The target was bacterial beta-hydroxyacyl-ACP dehydratase.

Target sequence: MRWIWIDKFLEFNSGKSAVALKNVTLAEEHLHDHFPGFPIMPECLMIEAMAQTAGILVGEARNFEEKVILAKIQKCVFHHYVRPGDAITLHAVIESIAPEAAGVSGRILRGQELIAEISLMFSHIDKNLAGKEFPEENFVFTDMFKSLLTGLT

Starting minibinder sequence: MKLLYRFNIDGFTIEGYDVLNEETGKLDLLIVVRKGKKTIRMLLPADPDSDNPRTYYADIVYAEDDDGEVRPFKLSQLKYFFQ

Computed backbone of the complex, before any changes:
């Protein structure tokens, strides 16, 4: 199974910012498991969706020539629950980008309502983190990237 | 410790908990990931200075497994913690 927590990009400003869309549906496996009559999108999956949005933004800014690892959650703030039937947008802005690290500020909106704030730091780490090689799919969303960018056209 | 959510995805069980931090009086977010006999935990401390009780931070995004090994944590990379 591929872990894809964004449906498409709505905007993509190379080297600067991106906006992705996630529609939350009752068909999602994880929404049936723990609160009968009150399914919510867990915070950890909101963080993952932002990490995918921001990671693609940072990766594209470096022409996908370097592997980008999520190194730090600088801050996350959750204001409201997200439920099936919600459409959320994930707004990522590069705050800093340097050879070894990038900082991204992220906001999740439902319409104009601020749902969450998620600031992340990505780093370039050697290919063999702790002596392990990571497969290409961990650092490059090649098929997802092409599909999501095609949706912009 | 209070369960916030539990779900199953791709053979993993993922749980989120409120955990009282006795030093700050705030509720930290604990994320627990299980597959088979292995468990990985990531604690996100609550910001003691924030008025919003759901404000968290982590200086390093790492998960600690049952053996105390610390590794970078992103949910899409879970399979490398369970090999």
């Amino acid at each position: 199974m591929r872990w894809i927590w964004i449906d498409k990009f709505l905007e993509f400003n190379s080297g600067k910012s991106a906006v992705a869309l996630k529609n939350v549906t009752l068909a999602e496996e994880h929404l049936h498991d723990h609160f009968p009559g009150f399914p919510i999108m867990p915070e950890c999956l909101m963080i993952e969706a932002m990490a995918q949005t921001a990671g693609i933004l940072v990766g594209e800014a470096r022409n996908f020539e370097e592997k980008v690892i999520l190194a730090k959650i600088q801050k996350c703030v959750f204001h409201h629950y997200v439920r099936p039937g919600d459409a959320i947008t994930l707004h990522a802005v590069i705050e800093s980008i340097a050879p070894e690290a990038a900082g991204v500020s992220g906001r999740i909106l439902r319409g104009q309502e601020l749902i969450a704030e998620i600031s992340l730091m990505f780093s370039h780490i050697d290919k063999n983190l702790a002596g392990k090689e990571f497969p290409e799919e961990n650092f490059v969303f090649t098929d997802m990237f092409k599909s999501l960018l095609t949706g912009l056209t | 410790m209070k369960l916030l959510y539990r779900f199953n995805i791709d053979g993993f069980t993922i749980e989120g908990y409120d955990v009282l931090n006795e030093e700050t009086g705030k509720l930290d977010l604990l994320i627990v990931v299980r597959k088979g006999k292995k468990t990985i935990r990531m604690l996100l401390p609550a910001d003691p200075d924030s008025d919003n009780p759901r404000t968290y931070y982590a200086d390093i995004v790492y998960a600690e497994d049952d053996d105390g090994e610390v590794r970078p944590f992103k949910l899409s990379q879970l399979k490398y913690f369970f090999q």

Every structure and binding effect described here was predicted by computation, and none was measured.

The first step introduced p.Tyr56Glu into a binder loop. Tyr56 had rested against target Cys76 and Phe78, with a backbone hydrogen bond to Cys76. The predicted effect was negative, and the starting design remained the parent. The variant could not be placed reliably on the target, probably because a charged carboxylate was a poor substitute for a ring on this nonpolar patch.

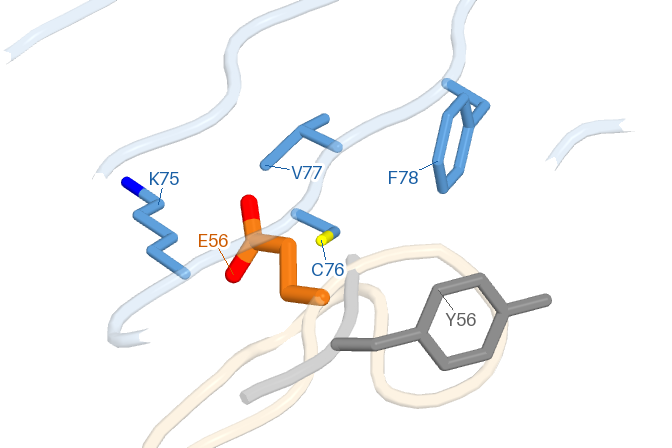
The change p.Tyr56Glu, with the old side chain in gray, the new one in orange, and target Lys75, Cys76, Val77 and Phe78 in blue. In every panel, a dashed line is a polar contact in that particular model; the discussion ignores those that don't recur across predictions.

Step 2 combined p.Arg6Asn and p.Asn52Asp. Arg6, in the binder's first strand, had grazed target Asp33 and His34, while loop residue Asn52 had touched target Val77 and hydrogen-bonded to His79. The pair underperformed in silico and was dropped. No dependable complex emerged. Losing the amide at position 52 may have disturbed its hydrogen bond, but neither change was tested alone.

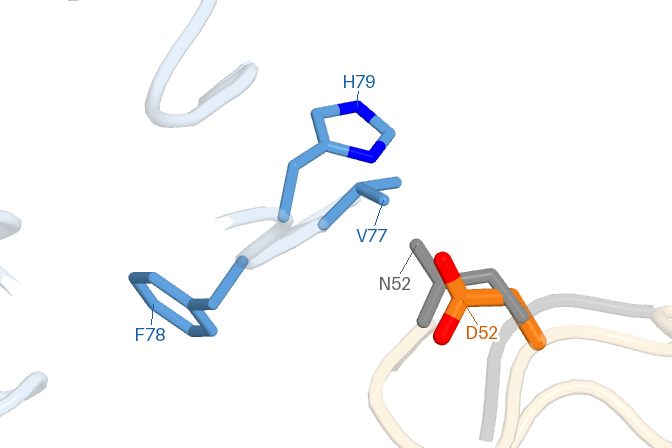
The change p.Asn52Asp beside target Val77, Phe78 and His79.

Step 3 placed p.Leu78Ser and p.Lys79Arg in the binder's helix. Leu78 had made no lasting target contact, and Lys79 had only brushed target Glu137. The combination was predicted to be neutral and was not kept. Ser78 stayed unengaged, and Arg79 grazed target Leu70 and Asn138. The binder shifted, separating its Val61 from target Ile73 and its Leu75 from target Glu48, at no evident cost.

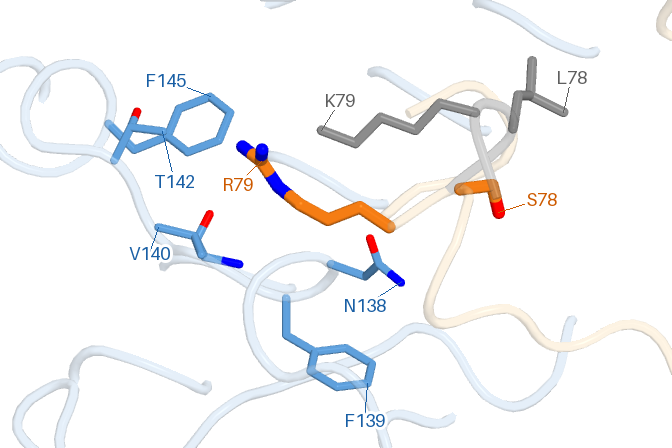
The changes p.Leu78Ser and p.Lys79Arg near target Asn138, Phe139 and Phe145, with the parent overlaid on the new pose.

In step 4, p.Thr55Val altered a loop residue lying against target Lys75 and Val77. It was predicted to be damaging, and the parent stood. The model found no convincing placement for the variant. Valine resembles threonine in shape but lacks its hydroxyl, so polarity may have mattered, although no hydrogen bond from that hydroxyl to the target had been seen.

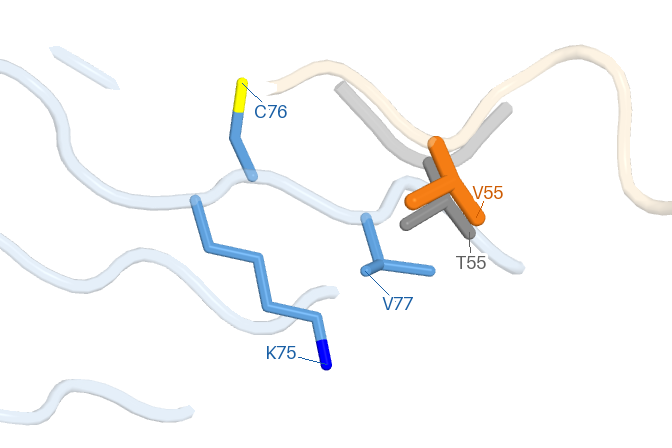
The change p.Thr55Val with target Lys75, Cys76 and Val77.

Step 5 paired p.Leu75Val with p.Gln77His. Loop residue Leu75 had contacted target Trp3, Cys44 and Glu48, with a hydrogen bond from its backbone to Glu48, and helical Gln77 had touched target Asn138. The changes were predicted to be tolerated but were not adopted. Val75 now met target Ile73, His77 met target Phe134, and binder Ser76 lost its hydrogen bond to target Glu48. The new contacts may have offset those lost.

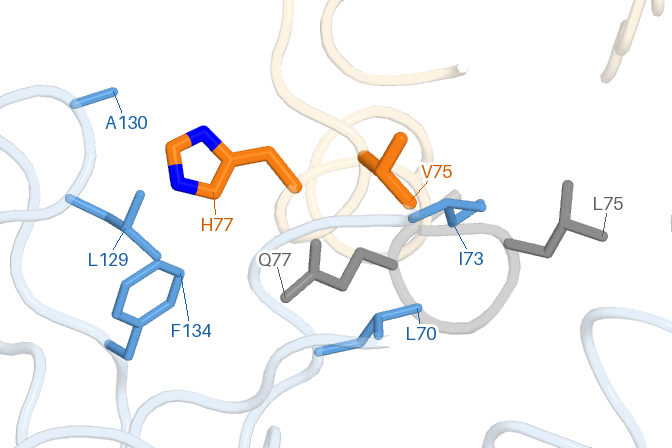
The changes p.Leu75Val and p.Gln77His near target Leu70, Ile73 and Phe134, with the parent superimposed on the new pose.

Step 6 introduced p.Thr55Ile and p.Arg71Met. Thr55 had touched target Lys75 and Val77, whereas Arg71, in the sixth strand, had no consistent partner. The predicted effect was negligible, leaving the parent in place. Ile55 retained only Val77, and Met71 remained free of the target. Several other contacts lapsed without apparent penalty, including the hydrogen bond from binder Asn52 to target His79. The threonine hydroxyl therefore seemed dispensable in this combination.

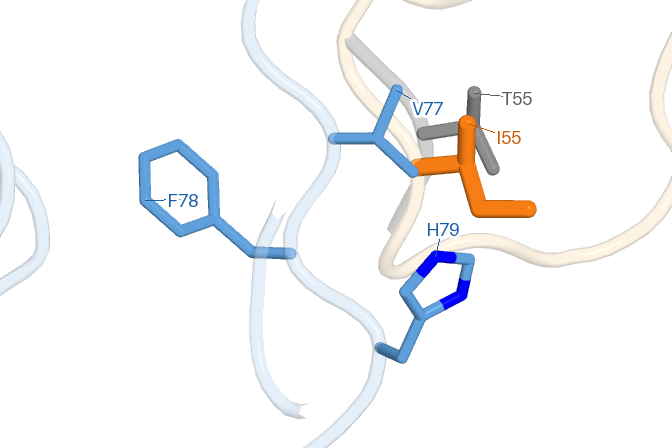
The change p.Thr55Ile near target Val77, Phe78 and His79, with the parent overlaid on the new pose.

In step 7, p.Leu44Val shortened a fourth-strand side chain that had lightly touched target Ile47 and Ile73. The change was predicted to be deleterious and was discarded. No reliable binding arrangement was obtained. Leucine's reach may have helped fill a nonpolar space or support the binder's fold, but its faint contacts did not settle the matter.

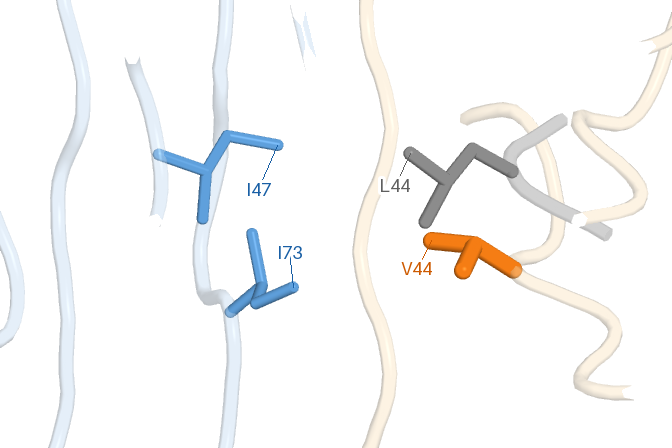
The change p.Leu44Val with target Ile47 and Ile73.

Step 8 applied p.Arg71Phe, replacing the strand arginine that had lacked a stable target contact. The variant outperformed the parent in silico and replaced it. Phe71 lay against target Lys132, binder Pro72 reached target Ile69, and binder Asp10 gained a hydrogen bond to target Trp3. A ring plausibly suited the lysine's hydrocarbon stem. Removing the positive charge seemed insufficient by itself, since methionine had brought no gain, albeit alongside another change.

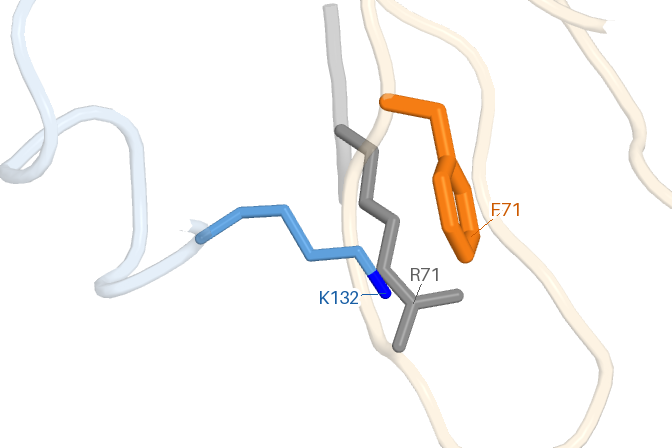
The change p.Arg71Phe beside target Lys132.

Step 9 combined p.Ile40Ala, at a fourth-strand position without regular target contact, and p.Tyr56Phe, at the ring resting on target Cys76 and Phe78. The predicted effect was positive, and both changes were carried forward. Phe56 preserved the packing and the backbone hydrogen bond. Binder Asn52 gained a bond to the backbone of target Phe78, and binder Ala58 settled against target Ile73, although binder Arg54 lost its packing with target Glu43. The tyrosine hydroxyl appeared unnecessary, but the gain could not be assigned to either change.

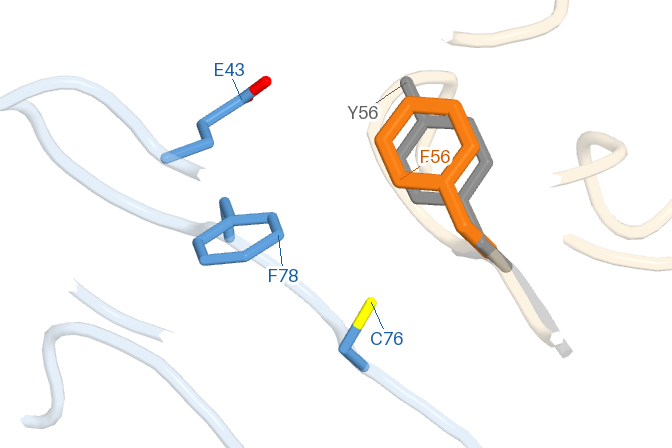
The change p.Tyr56Phe with target Glu43, Cys76 and Phe78.

Step 10 brought p.Asn8Ala and p.Phe56Val. First-strand Asn8 had hydrogen-bonded to target Asp33 through both backbone and side chain, and Phe56 had covered target Cys76 and Phe78. The pair was predicted to be strongly deleterious and was rejected. Both positions kept their backbone bonds but lost their side-chain contacts, and binder Asp10 and Phe12 let go of target Trp3. Together with the glutamate result, this suggested that position 56 needed a large nonpolar ring, though Ala8 may have shared the blame.

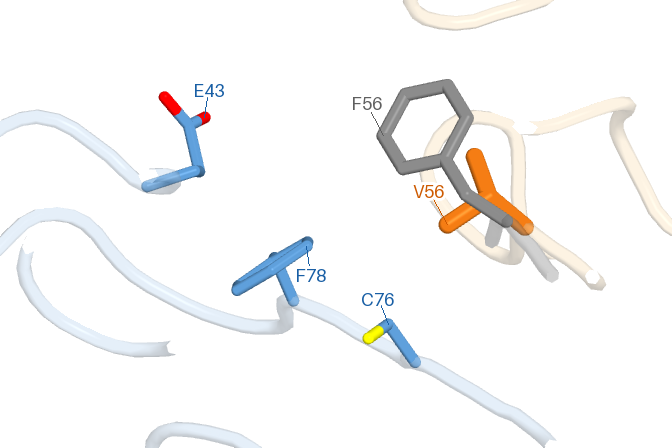
The change p.Phe56Val with target Glu43, Cys76 and Phe78.

In step 11, p.Thr55Val was joined by p.Leu75Phe. Thr55 had contacted target Lys75 and Val77, while Leu75 had touched target Trp3 and Glu48 and bonded to the latter through its backbone. The variant underperformed severely in silico and was set aside. Val55 held only Val77, and Phe75 made no persistent contact. New packing by binder Tyr5 and Ile9 did not compensate. The ring may have been too bulky for leucine's site, but Val55 alone had already been unfavorable in an earlier parent.

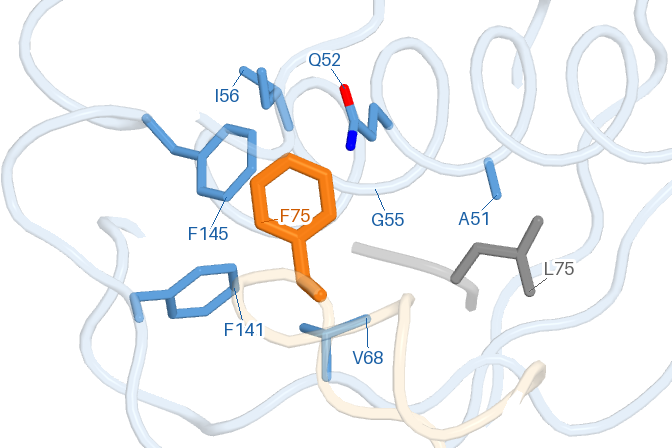
The change p.Leu75Phe near target Ala51, Gln52 and Phe141, with the parent superimposed on the new pose.

Step 12 tested p.Thr55Leu alone, again at the contact with target Lys75 and Val77. The predicted effect was strongly negative, so threonine stayed. Leu55 touched only Val77. Binder Asn52 lost target Val77 and its bond to Phe78, and binder Arg54 no longer packed against Phe78. Leucine, which lacks threonine's branching next to the backbone, may have distorted the loop. Branching could not be the whole explanation, however, because valine shares it and had also fared poorly.

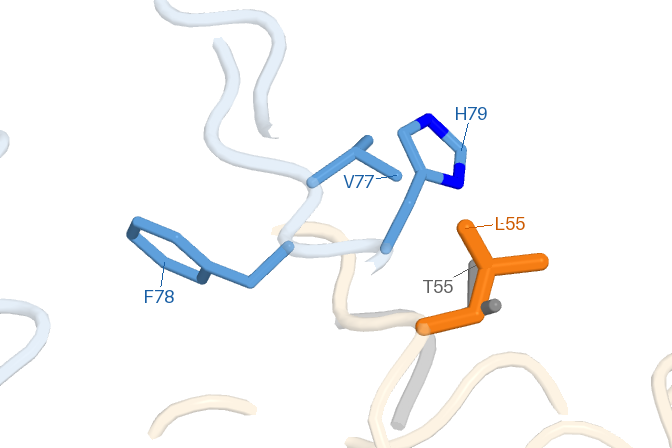
The change p.Thr55Leu near target Val77, Phe78 and His79, with the parent overlaid on the new pose.

In step 13, p.Phe73Lys replaced a loop residue that had merely skimmed target Leu70. It was predicted to be highly damaging and was not retained. Lys73 skimmed the same residue, but binder Asp10 and Phe12 lost target Trp3, while new contacts included a salt bridge from binder Asp59 to target Lys72. The local contact did not explain the penalty; the ring may have helped organize the binder itself.

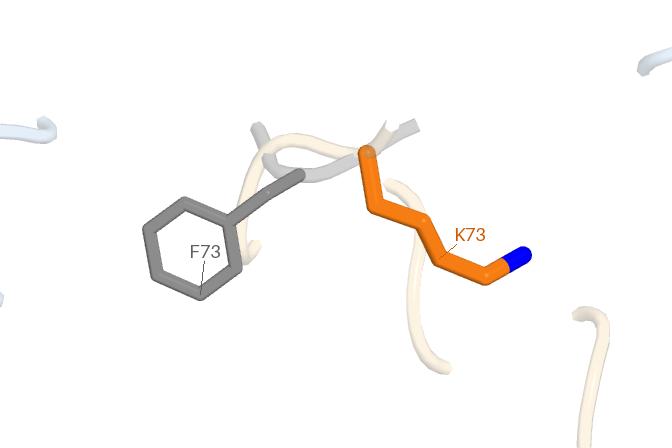
The change p.Phe73Lys, with no target residue near enough to be drawn.

Step 14 introduced p.Asp59Pro into a loop, where aspartate had made glancing contact with target Ala71 and Lys72. The change was predicted to be neutral, and the parent was kept. Proline touched the same residues just as lightly. Elsewhere, binder Leu3 met target His34, and binder Tyr5 bonded to the backbone of target Cys44. Position 59 apparently needed no negative charge.

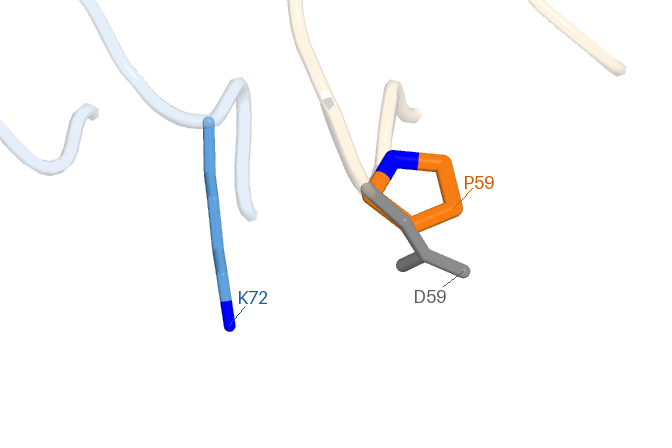
The change p.Asp59Pro beside target Lys72.

Step 15 made p.Lys74Phe, at a loop lysine that in this parent leaned on target Ala51 and Gln52. It was predicted to be advantageous, and the variant became the parent. Phe74 nestled among target Cys44, Ile47, Glu48 and Leu70. This largely nonpolar surface probably accommodated a ring better than a charged amine, which is costly to withdraw from water.

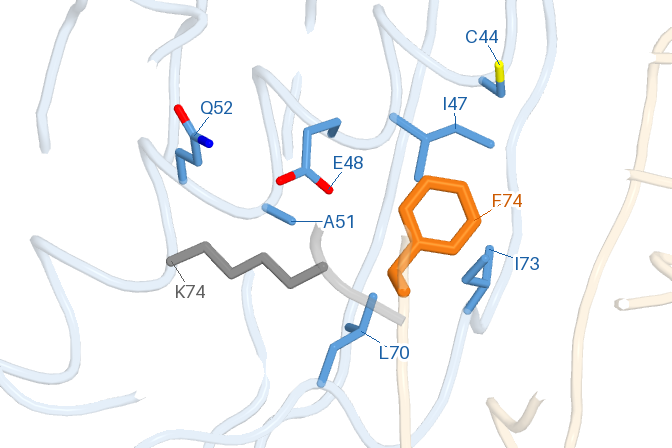
The change p.Lys74Phe among target Cys44, Ile47, Glu48, Ala51, Gln52 and Leu70.

Step 16 combined p.Gly25Lys in the third strand with p.Tyr62Glu in a loop. Neither original residue had consistently touched the target. The pair was predicted to be beneficial and was adopted. The new residues also stayed out of the interface, yet binder Ile14 gained target Trp3 as binder Leu75 lost it, and binder Phe73 met target Ile69 and Phe134. The effect was presumably indirect, and the two contributions could not be separated.

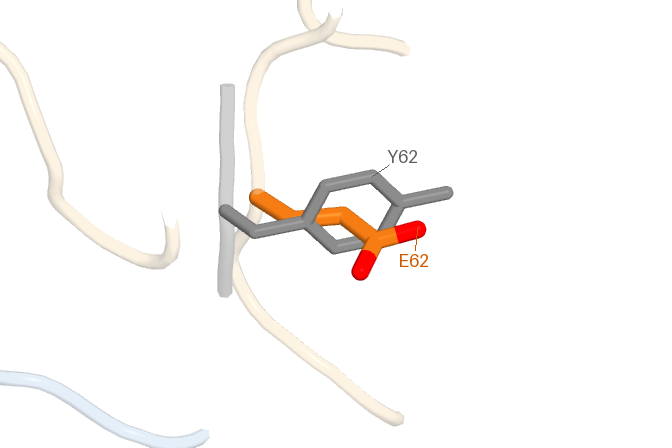
The change p.Tyr62Glu, with no target residue close enough to appear.

The best design overall carried p.Gly25Lys, p.Ile40Ala, p.Tyr56Phe, p.Tyr62Glu, p.Arg71Phe and p.Lys74Phe. It greatly outperformed the starting design in silico, and its interface was modelled with confidence.

Final sequence: MKLLYRFNIDGFTIEGYDVLNEETKKLDLLIVVRKGKKTARMLLPADPDSDNPRTFYADIVEAEDDDGEVFPFFLSQLKYFFQ

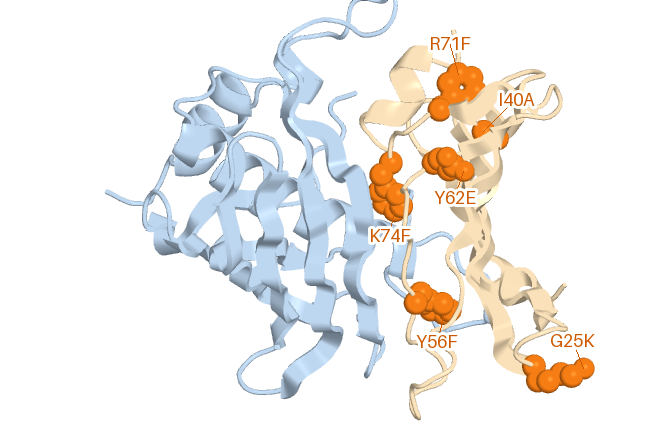
The whole final complex, with the target in pale blue, the binder in pale orange and the changed side chains as orange spheres.

The predictions favored a binder whose Arg54, Phe56, Ala58 and Val61 paired backbone to backbone with the target strand from Ala71 to Phe78. Along this stretch they favored an aromatic ring at binder position 56 and retention of Thr55 and the hydrogen-bonding Asn52, with Arg54 forming a salt bridge to target Glu43. Phenylalanine was individually beneficial at binder position 74, against target Ile47 and Leu70, and at position 71, although its contact with target Lys132 did not persist. Binder Tyr5 and Phe7 covered target Pro42 and Cys44, binder Leu75 and Ser76 engaged target Glu48, and binder Ile9, Asp10, Phe12 and Ile14 gathered around target Trp3.

The predictions disfavored glutamate at binder position 56, lysine at 73, valine or leucine at 55, and valine at 44. Val56, Phe75 and Asp52 were also suspect, though tested only in pairs. Loss of the bond from binder Asp10 to target Trp3 recurred among the poorest variants, and large nonpolar binder residues such as Leu44 and Phe73 were best preserved even when their target contacts looked slight.